Biochemist: A tryptophan sits on one strand of this site on the bacterial YwqK family antitoxin, and our binder is a nanobody.

The target sequence: MKKVLILIVALSMISCGNNSKEIDLSLLENRSGTFYEKGMDKPFTGKVTAQYPDGQKMLESYWKDGKQEGKQIQYYKDGKPKIEGIFKDGKANGLIKVYDEFGKIIVQEEWRDGVKVKK

The starting nanobody: EVQLVESGGGVVQPGGSLRLSCAASGFPFSFLASSWVRQAPGKGPEWVSWINPEGSITFYADSVKGRFTISRDNSKNTLYLQMNSLRPEDTALYYCARDYGSVPSGALDYSSQGTLVTVSS

Co-folded model of the target and the binder:
């Protein structure tokens, strides 16, 4: 018999305050610039992840009302950061860093409202 | 020096097909997602399609779904856009872009001349 009551309690603890729905990137659907979970009719709010074929985390990003909002991290297969960024209302708004496989920053650019800031 | 060079544009009749290519150099192409962006005469840029670094996940604008296919060959540092069932409203200058996002839009970086696609009778 499945522990449905245990799952309900765990979900209640996870959803205290904001409902932190987490979906795989393959379930995200772009509808005219606003993103939805496939089969849903409300813009997506929550966390999006993807994994490499071997199950290692590939990326995570955060979303509000179908727009990317907050931190984004993409990873190498060994779990080291590859790309970090900050987004607001679907646009880059903060530092974007790209790392090589040894952890060296090879791109560091400031973005504001989706536009690269000139140095 | 970062370079993105588009090719494959031309003039085609409605219902026709074209295949665009984008040759990338001067940066680690396989580390980054890539996008196609287009700009029709007198209009602002419109995102068209996106592909993740590994080539396993794609997104399309609603206006091109089912007609356009994005792909990439990381061994050749090349991005592709297969465009089928072309319509007059697809007429635009097409650009490829580095995309720092984990999904399309938000952090597009392009500085190329693009390749012109004209769809007319």

Structural biologist: That is target W111, numbering each chain sequentially, without an antibody scheme. All structures and binding changes here are computed, not measured. Each mutant is compared with the parent, the best design so far.

Biochemist: What is the net effect of V103T on binding?

Structural biologist: A predicted gain, so it becomes the parent. Threonine keeps valine's contact with target W63 and adds a hydrogen bond to Q68, in a target loop. Binder F31 also gains contact with target K82.

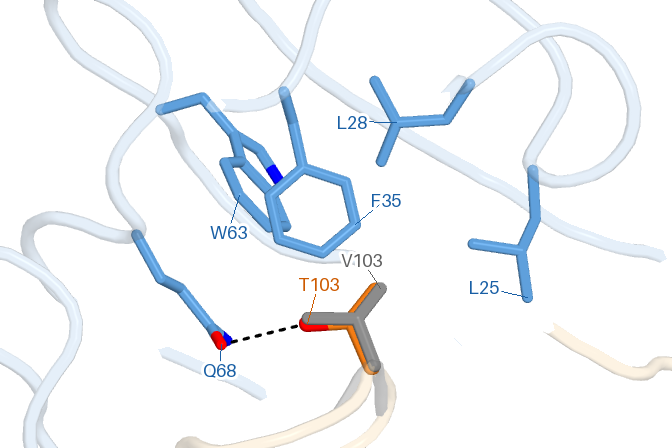
V103T, with the old side chain gray, the new orange, and target residues including W63 and Q68 blue. In every panel, a dashed line is a polar contact in that particular model; the text goes by what most predictions agree on, which may be fewer bonds.

Biochemist: Is F31W/E54A/T103D an upgrade?

Structural biologist: No, a large predicted downgrade, with no reliable placement on the target. Alanine cannot keep binder E54's salt bridge to target K82, and aspartate would put charge beside target W63, but neither replacement is tested alone.

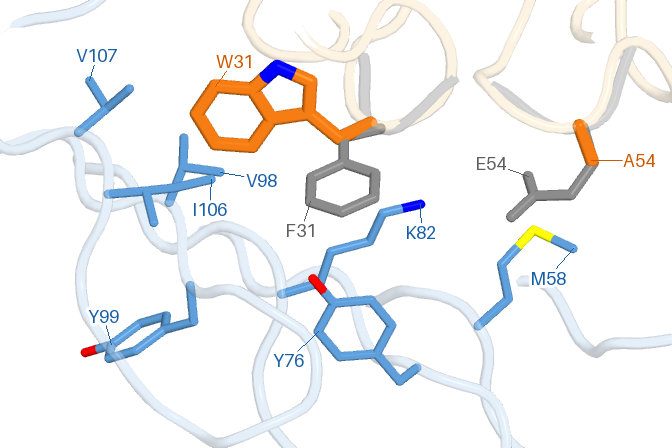
F31W and E54A overlaid on the parent's pose, near target Y76, K82 and I106.

Biochemist: Does S30G/S56A/R98Q weaken or strengthen the association?

Structural biologist: It weakens it greatly in the prediction, leaving the pose uncertain. The old contacts don't explain why: binder S30 only grazes target K82, binder S56 has no steady partner, and binder R98 lies near the similarly charged target K116.

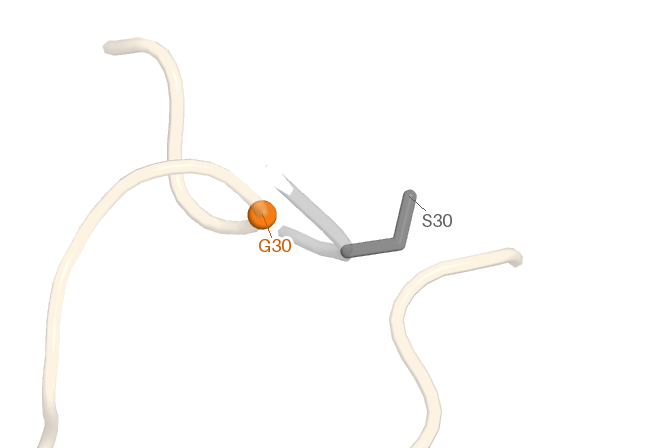
S30G, with no target residue close enough to draw.

Biochemist: What does S102T do overall?

Structural biologist: It has essentially no predicted effect, so the parent stays. Both side chains rest against target L59, Q72 and Q74. Threonine adds hydrogen bonds to target S61 and Q68, but binder T103 loses its own to Q68, perhaps offsetting them.

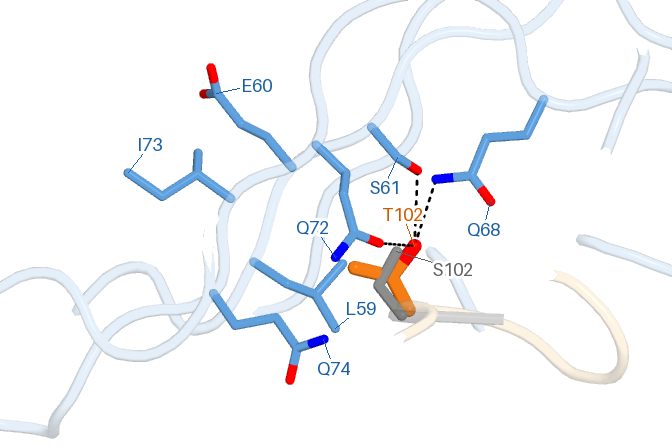
S102T among target L59, S61, Q68, Q72 and Q74.

Biochemist: Does E54I/Y100V/A107L improve on the parent?

Structural biologist: No, predicted binding is far worse, and no dependable pose emerges. The mutant removes the salt bridge to target K82 and the ring against target I96, V98 and W111, while enlarging the alanine beside target F87. Any of these could contribute.

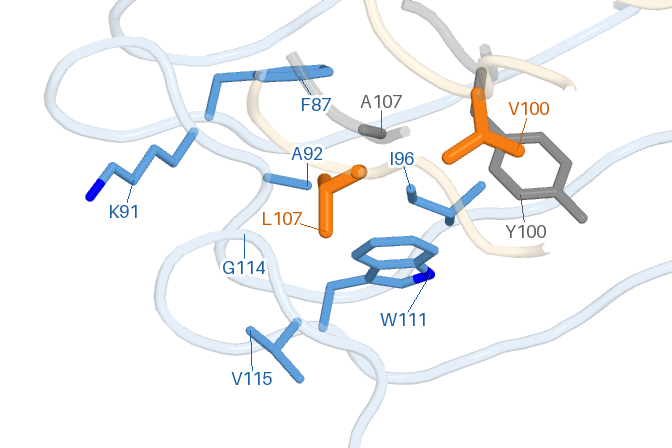
Y100V and A107L overlaid on the parent's pose, near target F87, I96 and W111.

Biochemist: Does I57F loosen or tighten binding?

Structural biologist: It tightens predicted binding greatly and is carried forward. Isoleucine reaches only target L25, in a helix. Phenylalanine also reaches the target's neighbouring S26 and strand residues A50 and M58, suggesting that the broad ring spans a largely hydrophobic patch.

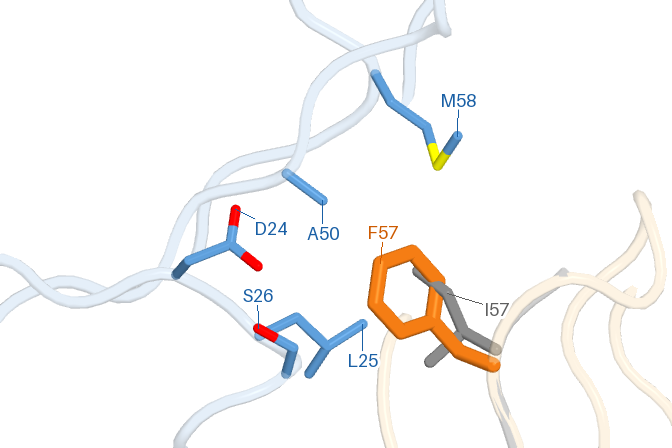
I57F beside target L25, S26, A50 and M58.

Biochemist: What is the net result of G101Q?

Structural biologist: A large predicted loss. Glutamine contacts target Q68, F87 and G90, but glycine's backbone hydrogen bond to target Q74 disappears, and binder A107 leaves target F87. The loop probably needs glycine's small size or flexibility.

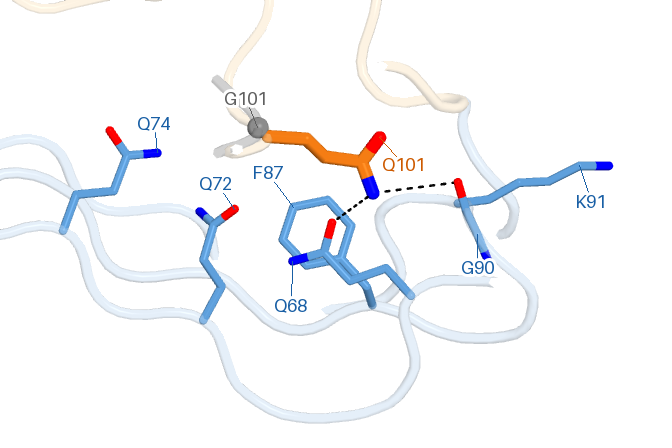
G101Q among target Q68, Q74, F87 and G90.

Biochemist: Is F57L a step up?

Structural biologist: No, a long step down in predicted binding. Like isoleucine, leucine touches only target L25, giving up S26, A50 and M58. Binder K65 also loses its hydrogen bond to target N30. Hydrophobicity without the ring's reach seems insufficient.

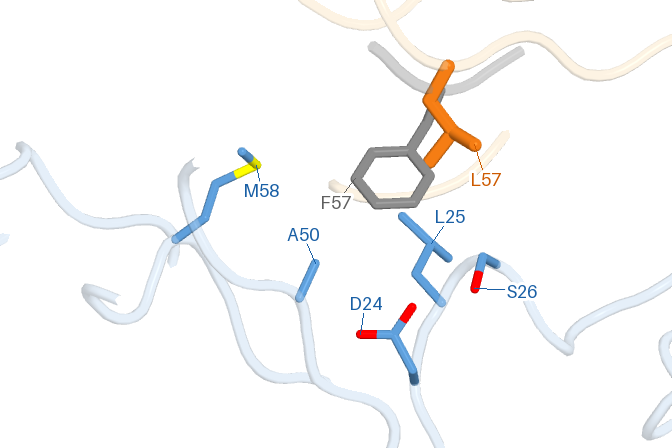
F57L beside target L25, S26, A50 and M58.

Biochemist: Is the association weaker or stronger with F31T/L32W/S34M?

Structural biologist: Stronger, as modelled, making this the parent. Binder position 31 trades target Y76, E101 and I106 for K82. At binder position 32, leucine touches target I83, whereas tryptophan lies against the hydrophobic target strand residues V98 and V107. Binder position 34 has no steady contact either way. No single replacement can take the credit.

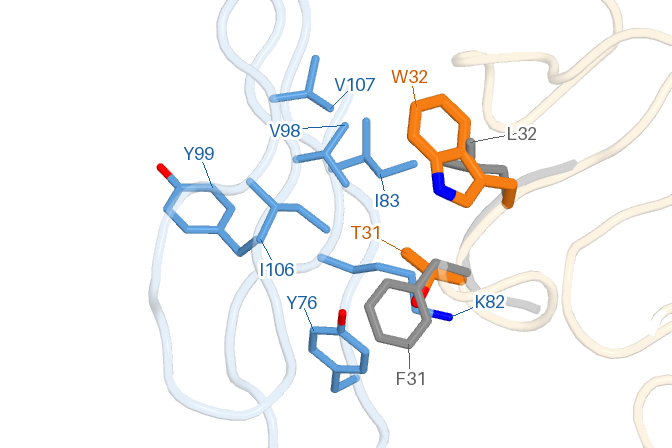
F31T and L32W near target K82, I83, V98 and V107.

Biochemist: How does Y100S affect binding?

Structural biologist: It brings a large predicted loss, with no trustworthy pose. The parent's tyrosine lies against target I96, V98 and W111 and hydrogen-bonds to target E109, while its backbone bonds to target Q72 and Q74. Serine keeps a hydroxyl but is presumably too small to cover that surface.

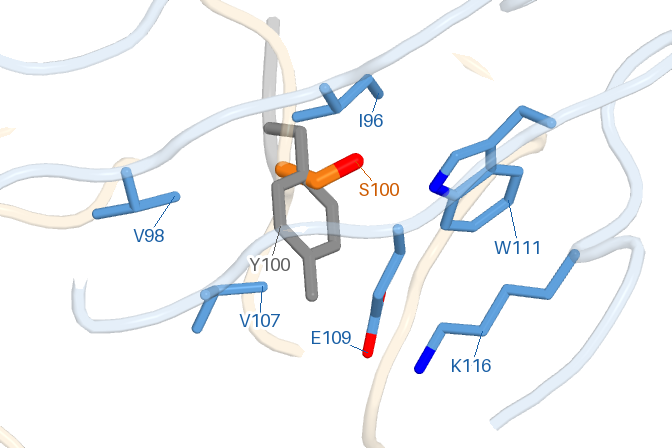
Y100S overlaid on the parent's pose, near target I96, V98, E109 and W111.

Biochemist: Is S102Q/P104W/A107M an upgrade?

Structural biologist: No, a steep predicted downgrade. Glutamine adds hydrogen bonds and methionine adds hydrophobic contacts, but tryptophan only brushes target F35, where proline sits snugly. Binder Y100 also loses its backbone bond to target Q74. The extra bulk may unseat the loop.

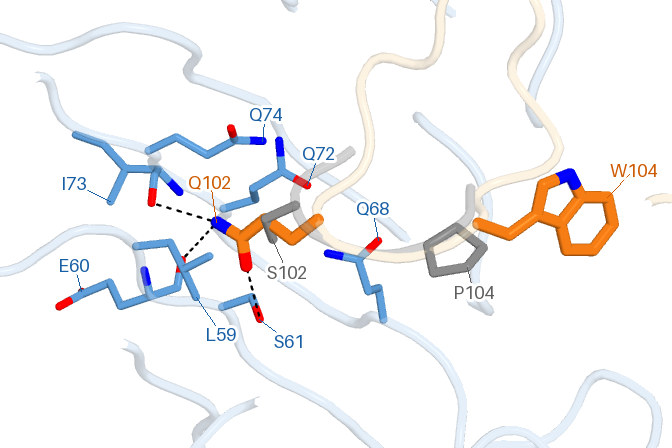
S102Q and P104W, with target L59, S61, Q72 and Q74.

Biochemist: Does S102E/G106R/A107V strengthen or weaken the association?

Structural biologist: It is predicted to weaken it sharply. Glutamate loses serine's contact with target Q74, arginine brings positive charge near target K67, and valine keeps alanine's contact with target W111. Binder Y100 again loses its bond to target Q74, and binder D109 its salt bridge to target K116.

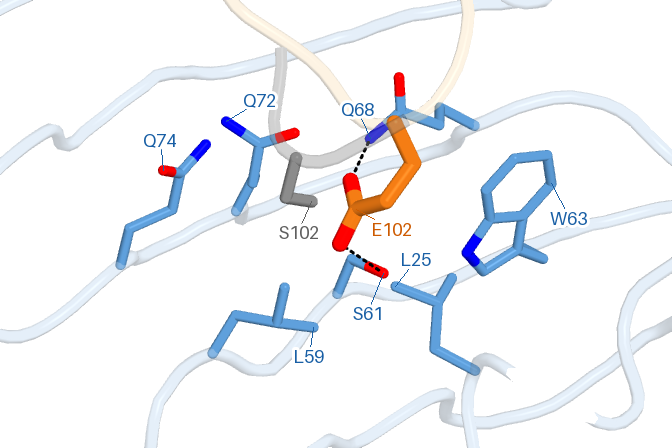
S102E among target L59, S61, Q72 and Q74.

Biochemist: What is the net effect of E54L/S102T/T103W?

Structural biologist: A large predicted loss, with the binder's placement unresolved. S102T alone is neutral in an earlier parent, so suspicion falls on the others. Leucine cannot make glutamate's polar bonds to target Y52 and K82, and tryptophan may crowd target W63.

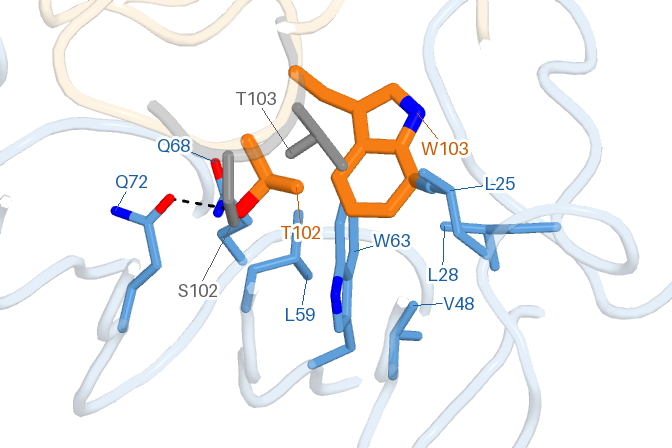
S102T and T103W near target L59, W63, Q68 and Q72.

Biochemist: Is F57I/F59M/L108F an improvement?

Structural biologist: No, predicted binding falls a long way. Binder positions 57 and 59 retain only target L25, with methionine giving up target L28 and F35. Binder position 108 skims target W111 either way, so the lost rings are the likelier cause.

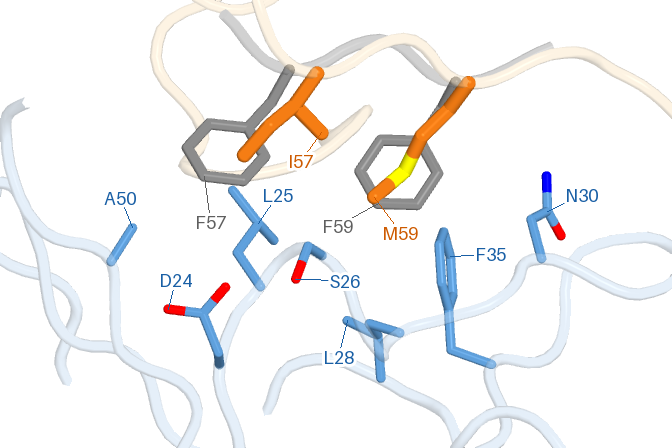
F57I and F59M near target L25, L28, F35 and A50.

Biochemist: Does S56T/T103I/A107T tighten or loosen the association?

Structural biologist: It loosens it greatly in the prediction. Isoleucine gains hydrophobic contacts but loses the hydrogen bond to target Q68, and binder S102 no longer nestles against target Q72. Binder T107 adds a bond to target A92's backbone, while binder position 56 stays peripheral. These contacts don't single out a cause.

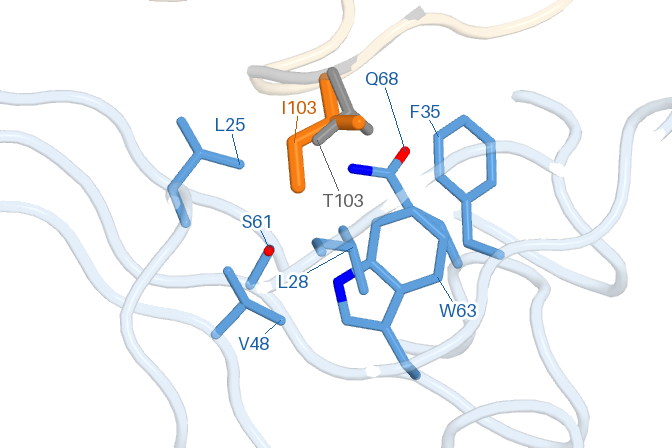
T103I among target L25, L28, F35, W63 and Q68.

Biochemist: What does T31I change overall?

Structural biologist: Predicted binding stays about the same, and the parent stands. Isoleucine keeps target K82 and adds I83, while binder P28 loses target I106, possibly an even trade.

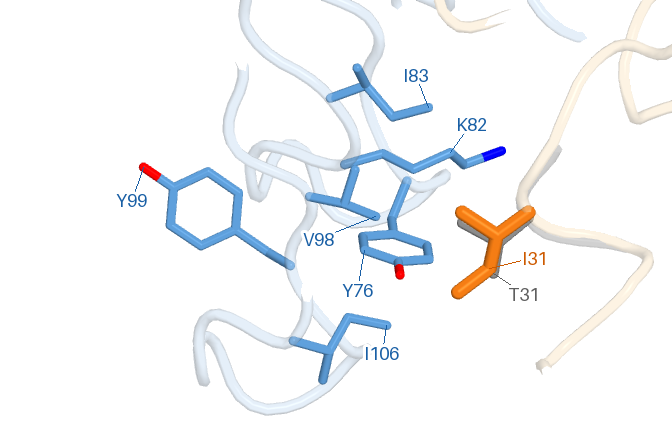
T31I near target K82, I83 and I106.

Biochemist: Is F59I an upgrade on the parent?

Structural biologist: No, a large predicted downgrade, without a reliable pose. Phenylalanine lies against target L25, L28 and F35, and a branched aliphatic side chain probably cannot reproduce the flat ring's fit.

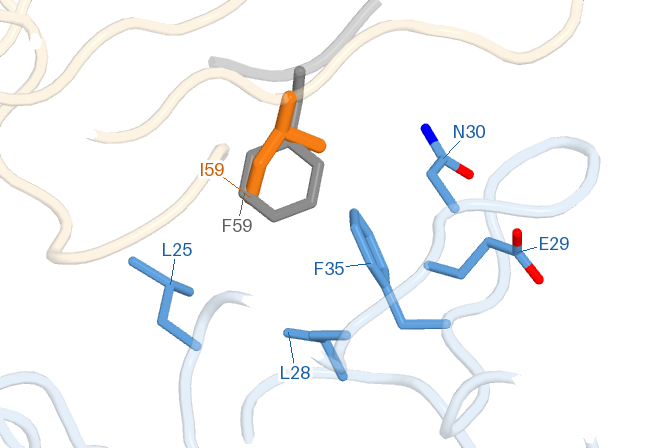
F59I beside target L25, L28 and F35.

Biochemist: Does T103V weaken or strengthen the association?

Structural biologist: Neither, as modelled, so threonine stays. Valine touches target W63 and Q68 without the hydrogen bond. Threonine's earlier advantage therefore seems to depend on the surrounding design, and that bond looks dispensable here.

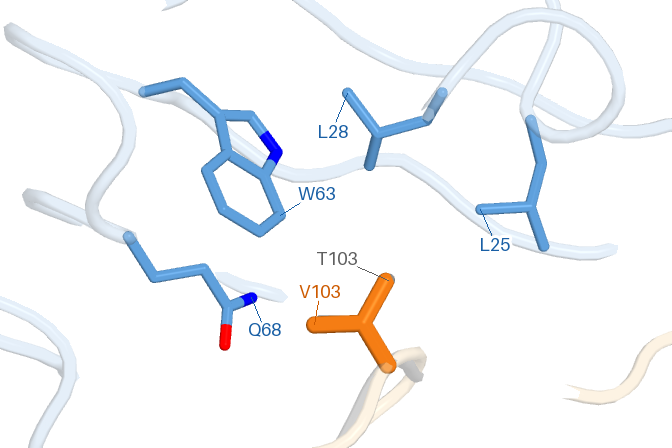
T103V beside target W63 and Q68.

Biochemist: Which design ranks highest overall?

Structural biologist: The one carrying F31T/L32W/S34M/I57F/V103T, predicted to bind far better than the start, with a confidently modelled interface.

Its sequence: EVQLVESGGGVVQPGGSLRLSCAASGFPFSTWAMSWVRQAPGKGPEWVSWINPEGSFTFYADSVKGRFTISRDNSKNTLYLQMNSLRPEDTALYYCARDYGSTPSGALDYSSQGTLVTVSS

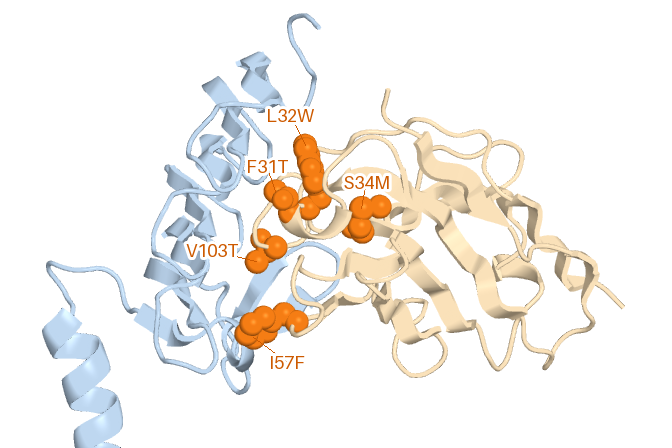
The whole final complex, with the target pale blue, the binder pale orange and side chains differing from the start as orange spheres.

Biochemist: What does this target want from a binder?

Structural biologist: The predictions favor aromatic rings on its hydrophobic patches: binder F57 across target L25, A50 and M58, binder F59 against target L28 and F35, and binder Y100 against target I96, V98 and W111. In the binder's long loop they favor compact residues: glycine at 101, serine or threonine at 102, and threonine or valine at 103. Binder W32 and the salt bridge from binder E54 to target K82 look useful, though that evidence comes only from combined replacements.

They disfavor replacing the rings at binder positions 57, 59 and 100 with smaller, nonaromatic side chains, or loading that loop with bulk or charge, even when doing so adds contacts.